Target, a transcription initiation protein (possibly one domain of it): MTKYLISFPSEAMVVTEEDFPQVADAAHAVIEEAKAAGVYVFGGGIDEAVEPVLVTADGEIEAEIYRGSHLTGGFTVLELPNRAAAVHWAQKIAIACRCPQELREFMYDPAS

Starting design, a 67-residue helical minibinder: STTEDLNKYQFKFFLGVELREFLRTHRDDPEATRAEIERLRREAPSDLPPEVFDRIVARVLRSFGLV

Backbone model:
């Protein structure tokens, strides 16, 4: 079993205000499928009302984060047996969200 | 829009999605941007605090270099 990150940036989703409730419902239905299959780890949207910060090792909080690391949109983490399964779930999420999903694989870490 | 309204959590996410998509093609048109922000403000749920709306807009504009 391997953990996969399935995500999209906010600008990738082109959906009307009228259609957004159906998109949200469809995305939640896929999450419920993943929970029922026992593969769901975590998911959510980045809250853009909360300013990101850089936290240093000595406890300083800085407003400027790393260049090019501003994250937006939606994120889903699933635990799946192989990459073919991950592509299948990413496709289900892409259909529900009406936008292509980025798929990344987490490294194996026996401590996590 | 005829039978469903976004709750404040859905609208927060939608606001970011919509404004970023708009600015992808309209970032050089400040009048159109202002009109789109005001249109979105009128659509905001009544229980969404105005300062939360403003923080999201400010964040989006900043990420596009417009403020």
């Amino acid at each position: 079993m391997t953990k996969y990150l399935i995500s999209f940036p906010s600008e990738a989703m082109v959906v009307t205000e009228e259609d957004f409730p159906q998109v949200a419902d469809a995305a939640h239905a896929v999450i419920e499928e993943a929970k029922a299959a026992g593969v769901y780890v975590f998911g959510g949207g980045i809250d853009e009302a909360v300013e990101p910060v850089l936290v240093t090792a000595d406890g300083e909080i800085e407003a400027e984060i790393y260049r090019g690391s501003h994250l937006t949109g939606g994120f889903t983490v699933l635990e799946l047996p192989n990459r073919a399964a991950a592509v299948h779930w990413a496709q289900k999420i892409a259909i529900a969200c009406r936008c292509p999903q980025e798929l990344r694989e987490f490294m194996y870490d026996p401590a996590s | 829009s005829t039978t469903e309204d976004l709750n404040k959590y859905q609208f927060k996410f939608f606001l970011g999605v919509e404004l970023r998509e708009f600015l992808r093609t309209h970032r050089d048109d400040p009048e159109a941007t202002r009109a789109e922000i005001e249109r979105l403000r009128r659509e905001a749920p009544s229980d969404l605090p105005p300062e939360v709306f403003d923080r999201i807009v400010a964040r989006v504009l900043r990420s596009f270099g417009l403020v």

The site on the target includes the hydrophobic residues F8, M13, V14, V15 and F20. Around them lie E11, E17, P21, D25 and H28 in helices, and an acidic loop running from D47 to P52. All structures and changes in binding described here are computed predictions, not measurements.

The first design carries F13→Y, in binder helix 1, which on this prediction would make binding weaker. Tyrosine adds a polar hydroxyl to the ring, but neither version can be placed reliably on the target, so contacts do not explain the result. F13 stays.

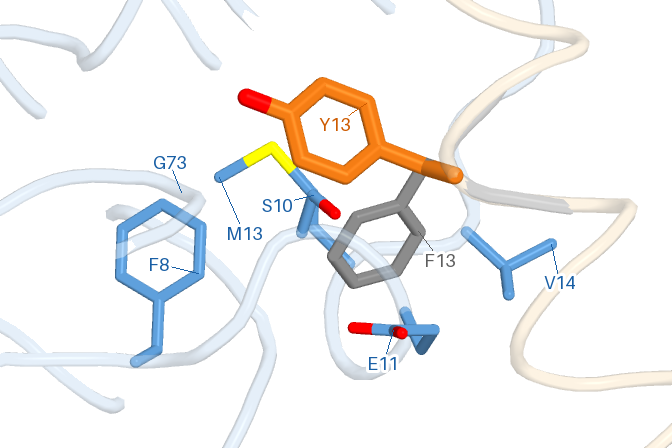
F13→Y near target F8, M13 and G73, with the old binder laid onto the new pose, the old side chain gray, the new one orange and target residues blue. These views use one predicted model apiece and draw its polar contacts as dashes; the text goes by what most predictions agree on, which may be fewer bonds.

Carrying E18→V, also in helix 1, the binder is predicted to bind better than the starting design. It now takes a defined position on the target, although V18 makes no lasting contact. Removing a negative charge may ease repulsion from this acidic surface. V18 is carried forward.

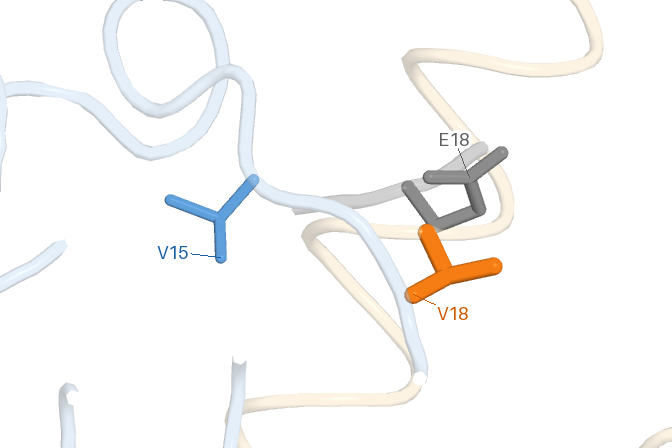
E18→V, shown with target V15.

Next comes T2→W/T3→N, in the binder's N-terminal loop. Predicted binding is about the same. T2 only grazes target P21, whereas W2 lies against target E17, F20 and P21 and hydrogen-bonds to E17. Binder V17 also reaches target F20, but N3 loses the contact T3 has with target E17. The gains and the loss may cancel, and neither replacement is kept.

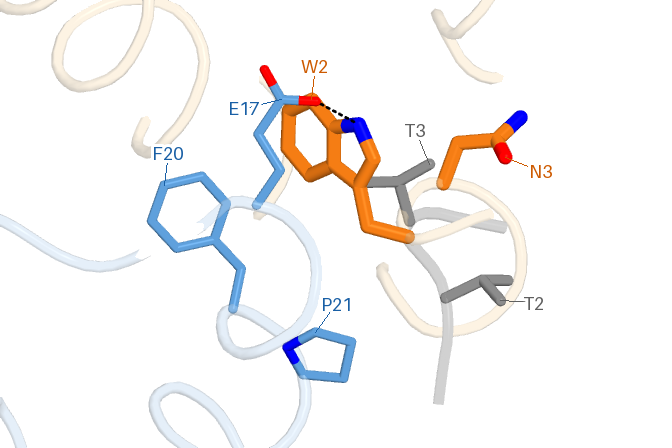
T2→W/T3→N beside target E17, F20 and P21.

On this prediction, V17→F would weaken binding. Binder V17, in helix 1, rests against target M13, and with phenylalanine there the binder's placement becomes uncertain. The ring may be too bulky for the space, and V17 stays.

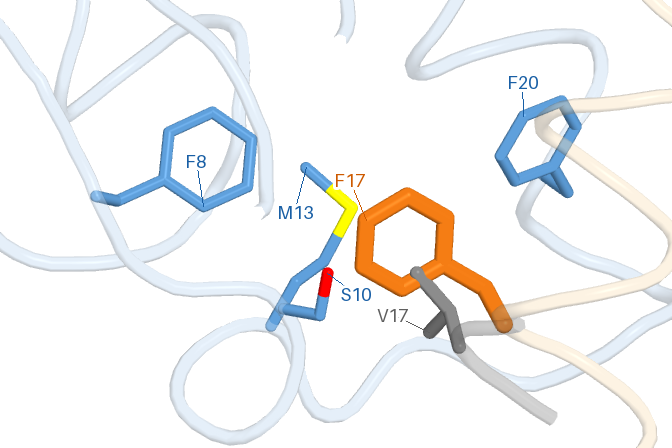
V17→F among target F8, S10, M13 and F20.

With L6→F/F14→N, the binder is expected to bind worse than the best design so far. L6, in the N-terminal loop, contacts target F20 and P21, while F14 in helix 1 lies against target E17 and F20. The variant has no dependable bound structure and is dropped. A small polar amide is probably a poor substitute for the F14 ring, though the extra bulk at position 6 could also matter.

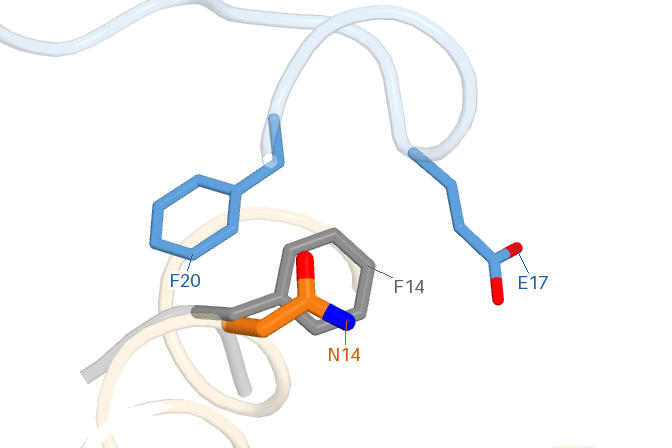
F14→N beside target E17 and F20.

Consider F14→Y/R20→K, both in helix 1. The pair is predicted to hurt binding badly. Binder R20 forms salt bridges with target E11 and E48, and lysine keeps the charge but lacks the broad guanidinium group that may let arginine serve both. Y14 adds a hydroxyl to the ring that meets target F20. Either could be responsible for the loss of a defined complex, and neither is kept.

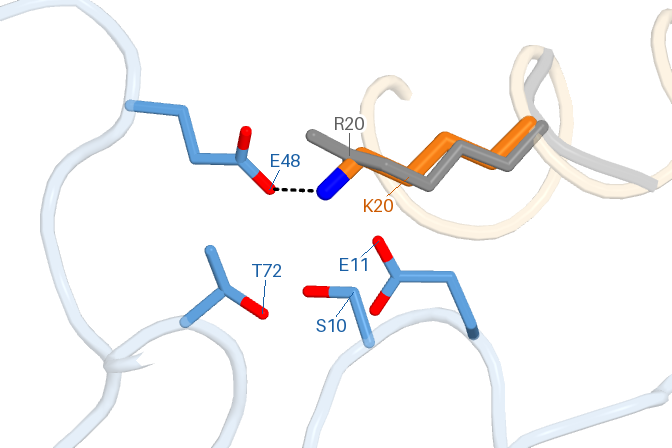
R20→K with target S10, E11, E48 and T72.

By this calculation, V17→S would make binding weaker. Serine puts a small polar group where valine touches target M13, and the binder no longer settles reliably. Since phenylalanine also fares worse, the position seems to need both modest size and nonpolar character. V17 is retained.

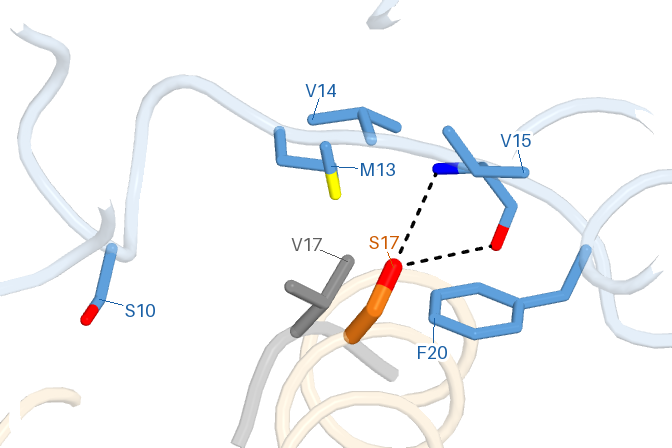
V17→S near target M13, V14, V15 and F20.

Carrying Q10→D/R55→D, the binder is predicted to bind far worse than the best design so far. Q10 in helix 1 leans on target H28, and R55 in helix 3 contacts target A49 and hydrogen-bonds to its backbone. The variant cannot be placed with confidence and is set aside. Reversing a charge beside the acidic loop is a plausible cause, but the shorter side chain at position 10 may contribute.

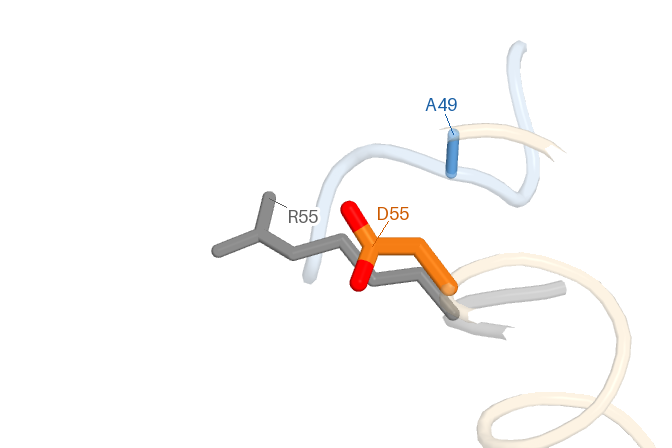
R55→D beside target A49.

The next design has L6→R/I56→K. These replacements are computed to hurt binding. L6 lies against target F20 and P21, and I56 in helix 3 against target E48 and A49. With both charged, no clear binding mode emerges. Positive charge apparently does not make up for lost nonpolar contact, even on an acidic target, and both original residues stay.

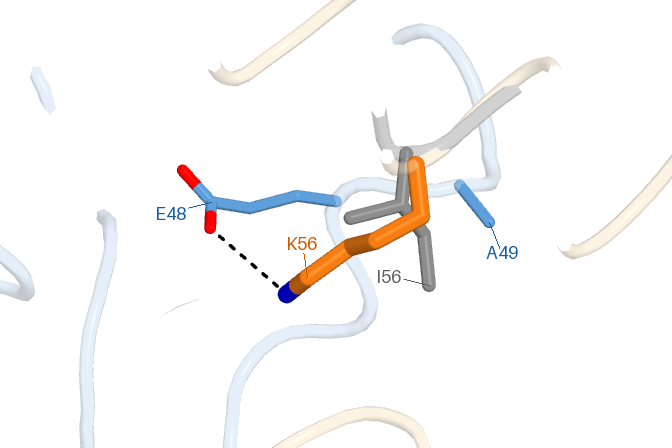
I56→K beside target E48 and A49.

On this prediction, K12→Y/V17→Q would make binding much weaker. Tyrosine cannot form the salt bridge that K12, in helix 1, makes with target D47, and glutamine brings a polar amide to the contact with target M13. The new structure is too uncertain to show which matters more, and the pair is dropped.

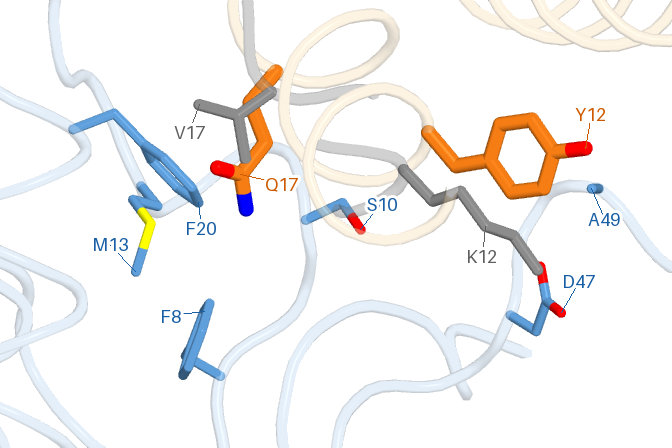
K12→Y/V17→Q with target M13, F20, D47 and A49.

With L6→V/G16→D, the binder is expected to bind far worse than the best design so far. Valine has less reach than leucine toward target F20 and P21. G16, in helix 1, just brushes target E48, so an aspartate there could bring both crowding and repulsion. No reliable complex is available to check either idea, and neither replacement is kept.

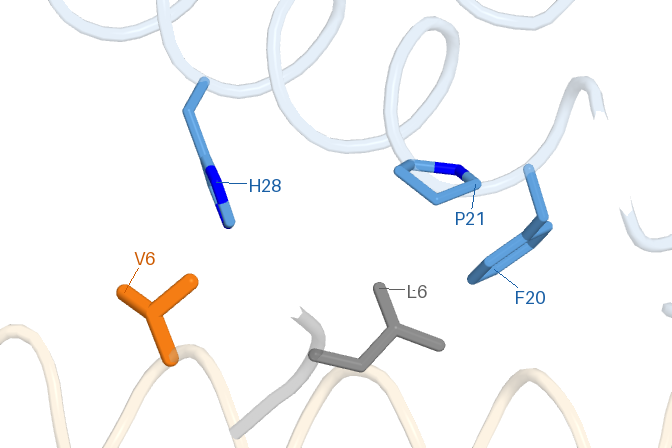
L6→V near target F20, P21 and H28, with the variant laid onto the earlier design's pose.

Now take E36→K, in helix 2. It is predicted to help binding. E36 has no stable partner on the target, whereas K36 forms a salt bridge with target E17, which probably accounts for the gain. Elsewhere, binder V17 picks up target F20, and binder R59 hydrogen-bonds to the backbone of target E48. Binder T3 and R20 lose their close packing with target E17 and E11, respectively. K36 is carried forward.

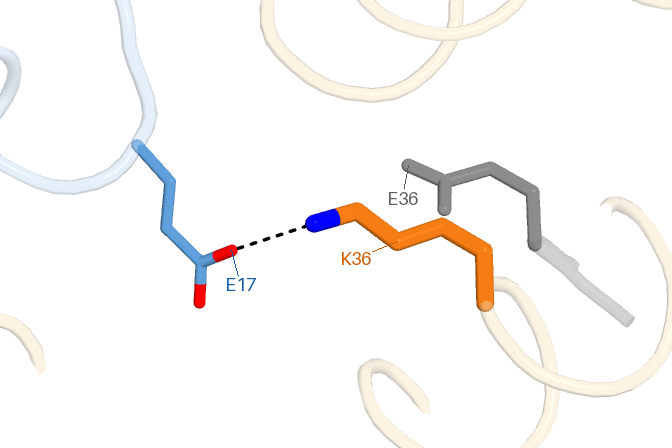
E36→K beside target E17.

As modelled, T3→V/Q10→E would make binding stronger. T3 now only skims target E17 and P21, while the nonpolar V3 sits against the proline ring. E10 keeps the contact Q10 has with target H28 and adds a hydrogen bond to it, a natural pairing of carboxylate and imidazole. Either replacement could supply the gain, and both are kept.

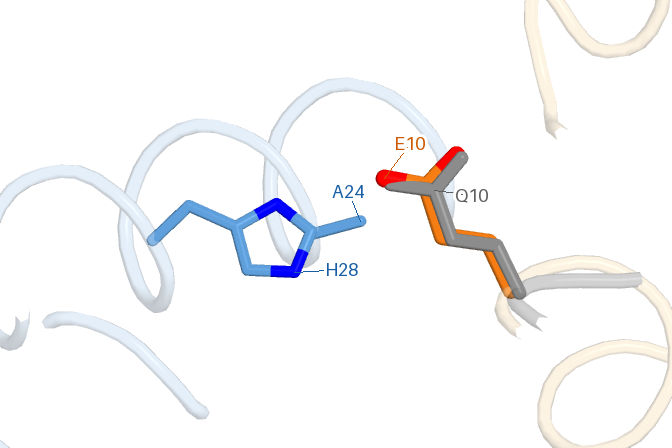
Q10→E beside target A24 and H28.

Carrying E10→S/K36→R, the binder is predicted to bind far worse than the best design so far. R36 preserves the salt bridge with target E17, but binder S10 hardly reaches target A24 and H28, and the hydrogen bond is gone. Binder F14 trades target E17 for M13, V23 and A24, binder F13 leaves target F20, and binder S1 loses its hydrogen bond to target D25. This suggests that the short serine lets helix 1 shift, although R36 may play a part. The pair is dropped.

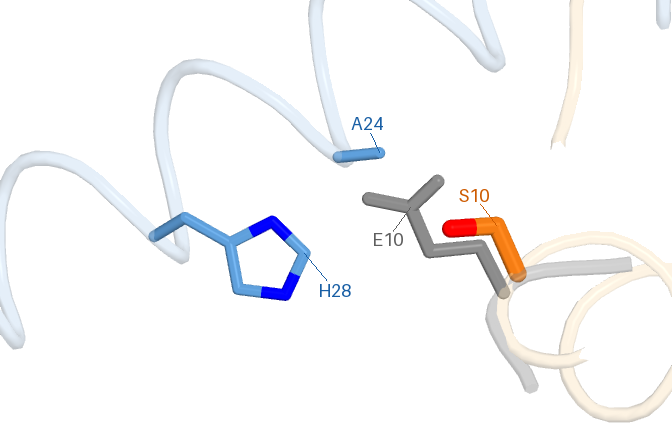
E10→S beside target A24 and H28.

Next is E21→T/V52→A. The pair is computed to help binding. E21, in helix 1, makes only glancing contact with target V15 and T16, whereas T21 nestles against target V14, V15 and T16 and hydrogen-bonds to the V15 backbone. Binder K12 and V17 also gain packing with target D47 and V15, respectively. Position 52, in helix 3, scarcely meets target A49 either way, so the compact, uncharged threonine is the likelier contributor. Both are carried forward.

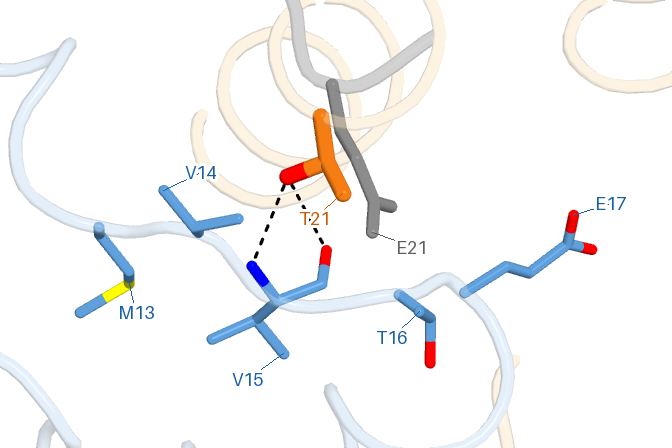
E21→T along target residues M13 to E17.

On this prediction, K12→Y alone would make binding much weaker. Y12 lies against target D47 and A49, but the salt bridge to D47 is lost. Binder E10 and R55 exchange packing for hydrogen bonds with target H28 and A49, and binder R59 loses its hydrogen bond to the backbone of target V50. The charge pair appears to be worth more than the ring's contact, and K12 stays.

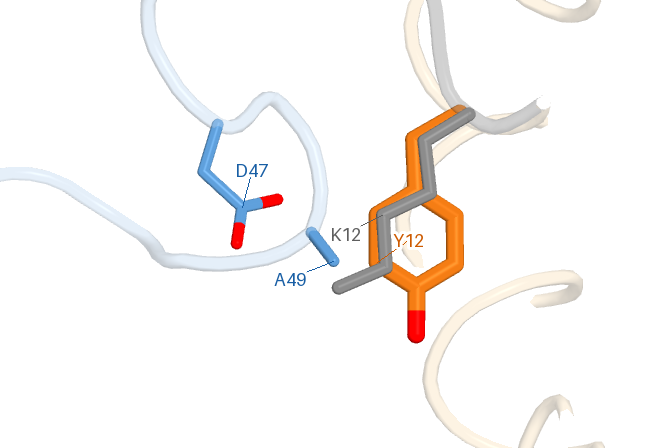
K12→Y beside target D47 and A49.

With F14→I/I56→A, the binder is expected to bind far worse than the best design so far. I14 removes the ring that covers target E17 and F20, and A56 trims the side chain that meets target E48 and A49. The binder's position becomes uncertain, perhaps because two separate patches lose nonpolar surface at once. Neither replacement is kept.

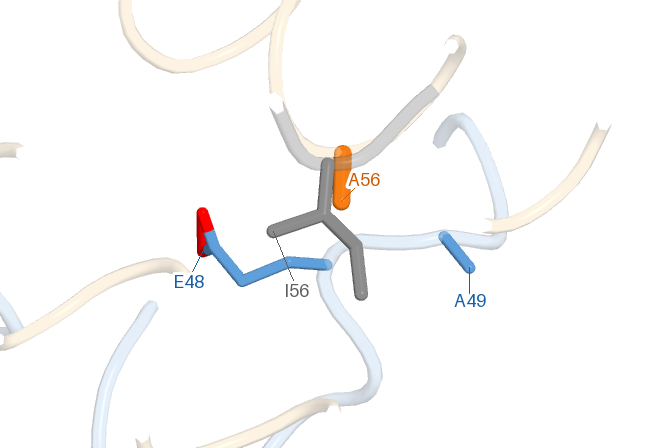
I56→A beside target E48 and A49.

The best design overall carries T3→V/Q10→E/E18→V/E21→T/E36→K/V52→A. It has a confidently modelled interface and is predicted to bind far better than the start.

Final design: STVEDLNKYEFKFFLGVVLRTFLRTHRDDPEATRAKIERLRREAPSDLPPEAFDRIVARVLRSFGLV

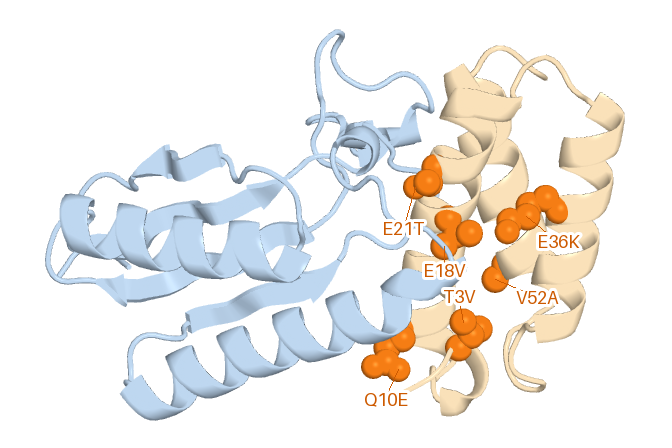
The whole final complex, with the target pale blue, the binder pale orange and side chains that differ from the start as orange spheres.

The predictions favor a hydrophobic core on binder helix 1. F13 sits among target F8, M13, F20, G45 and G73, F14 covers target E17 and F20, and a compact V17 meets target M13, V15 and F20. Small uncharged residues suit the neighboring positions, with V18 ending up against target E17 and T21 bonding to the backbone of target V15. Binder L6 and I56 extend the nonpolar contact, though they, like F14, are only ever replaced alongside another residue.

Around this core, the predictions favor positive charges that meet specific acids: binder K12 with target D47, K36 with target E17, R20 with target E48, and the untested R59 and R62 with target E51. Binder position 10 appears to need a polar side chain long enough to reach target H28, such as glutamate. The things to avoid on the binder are tyrosine at 12 or 13, a bulky or polar residue at 17, glutamate at 18 or 36 and, less certainly, acids at 16, 21 or 55 and smaller or more polar side chains at 6, 14 and 56.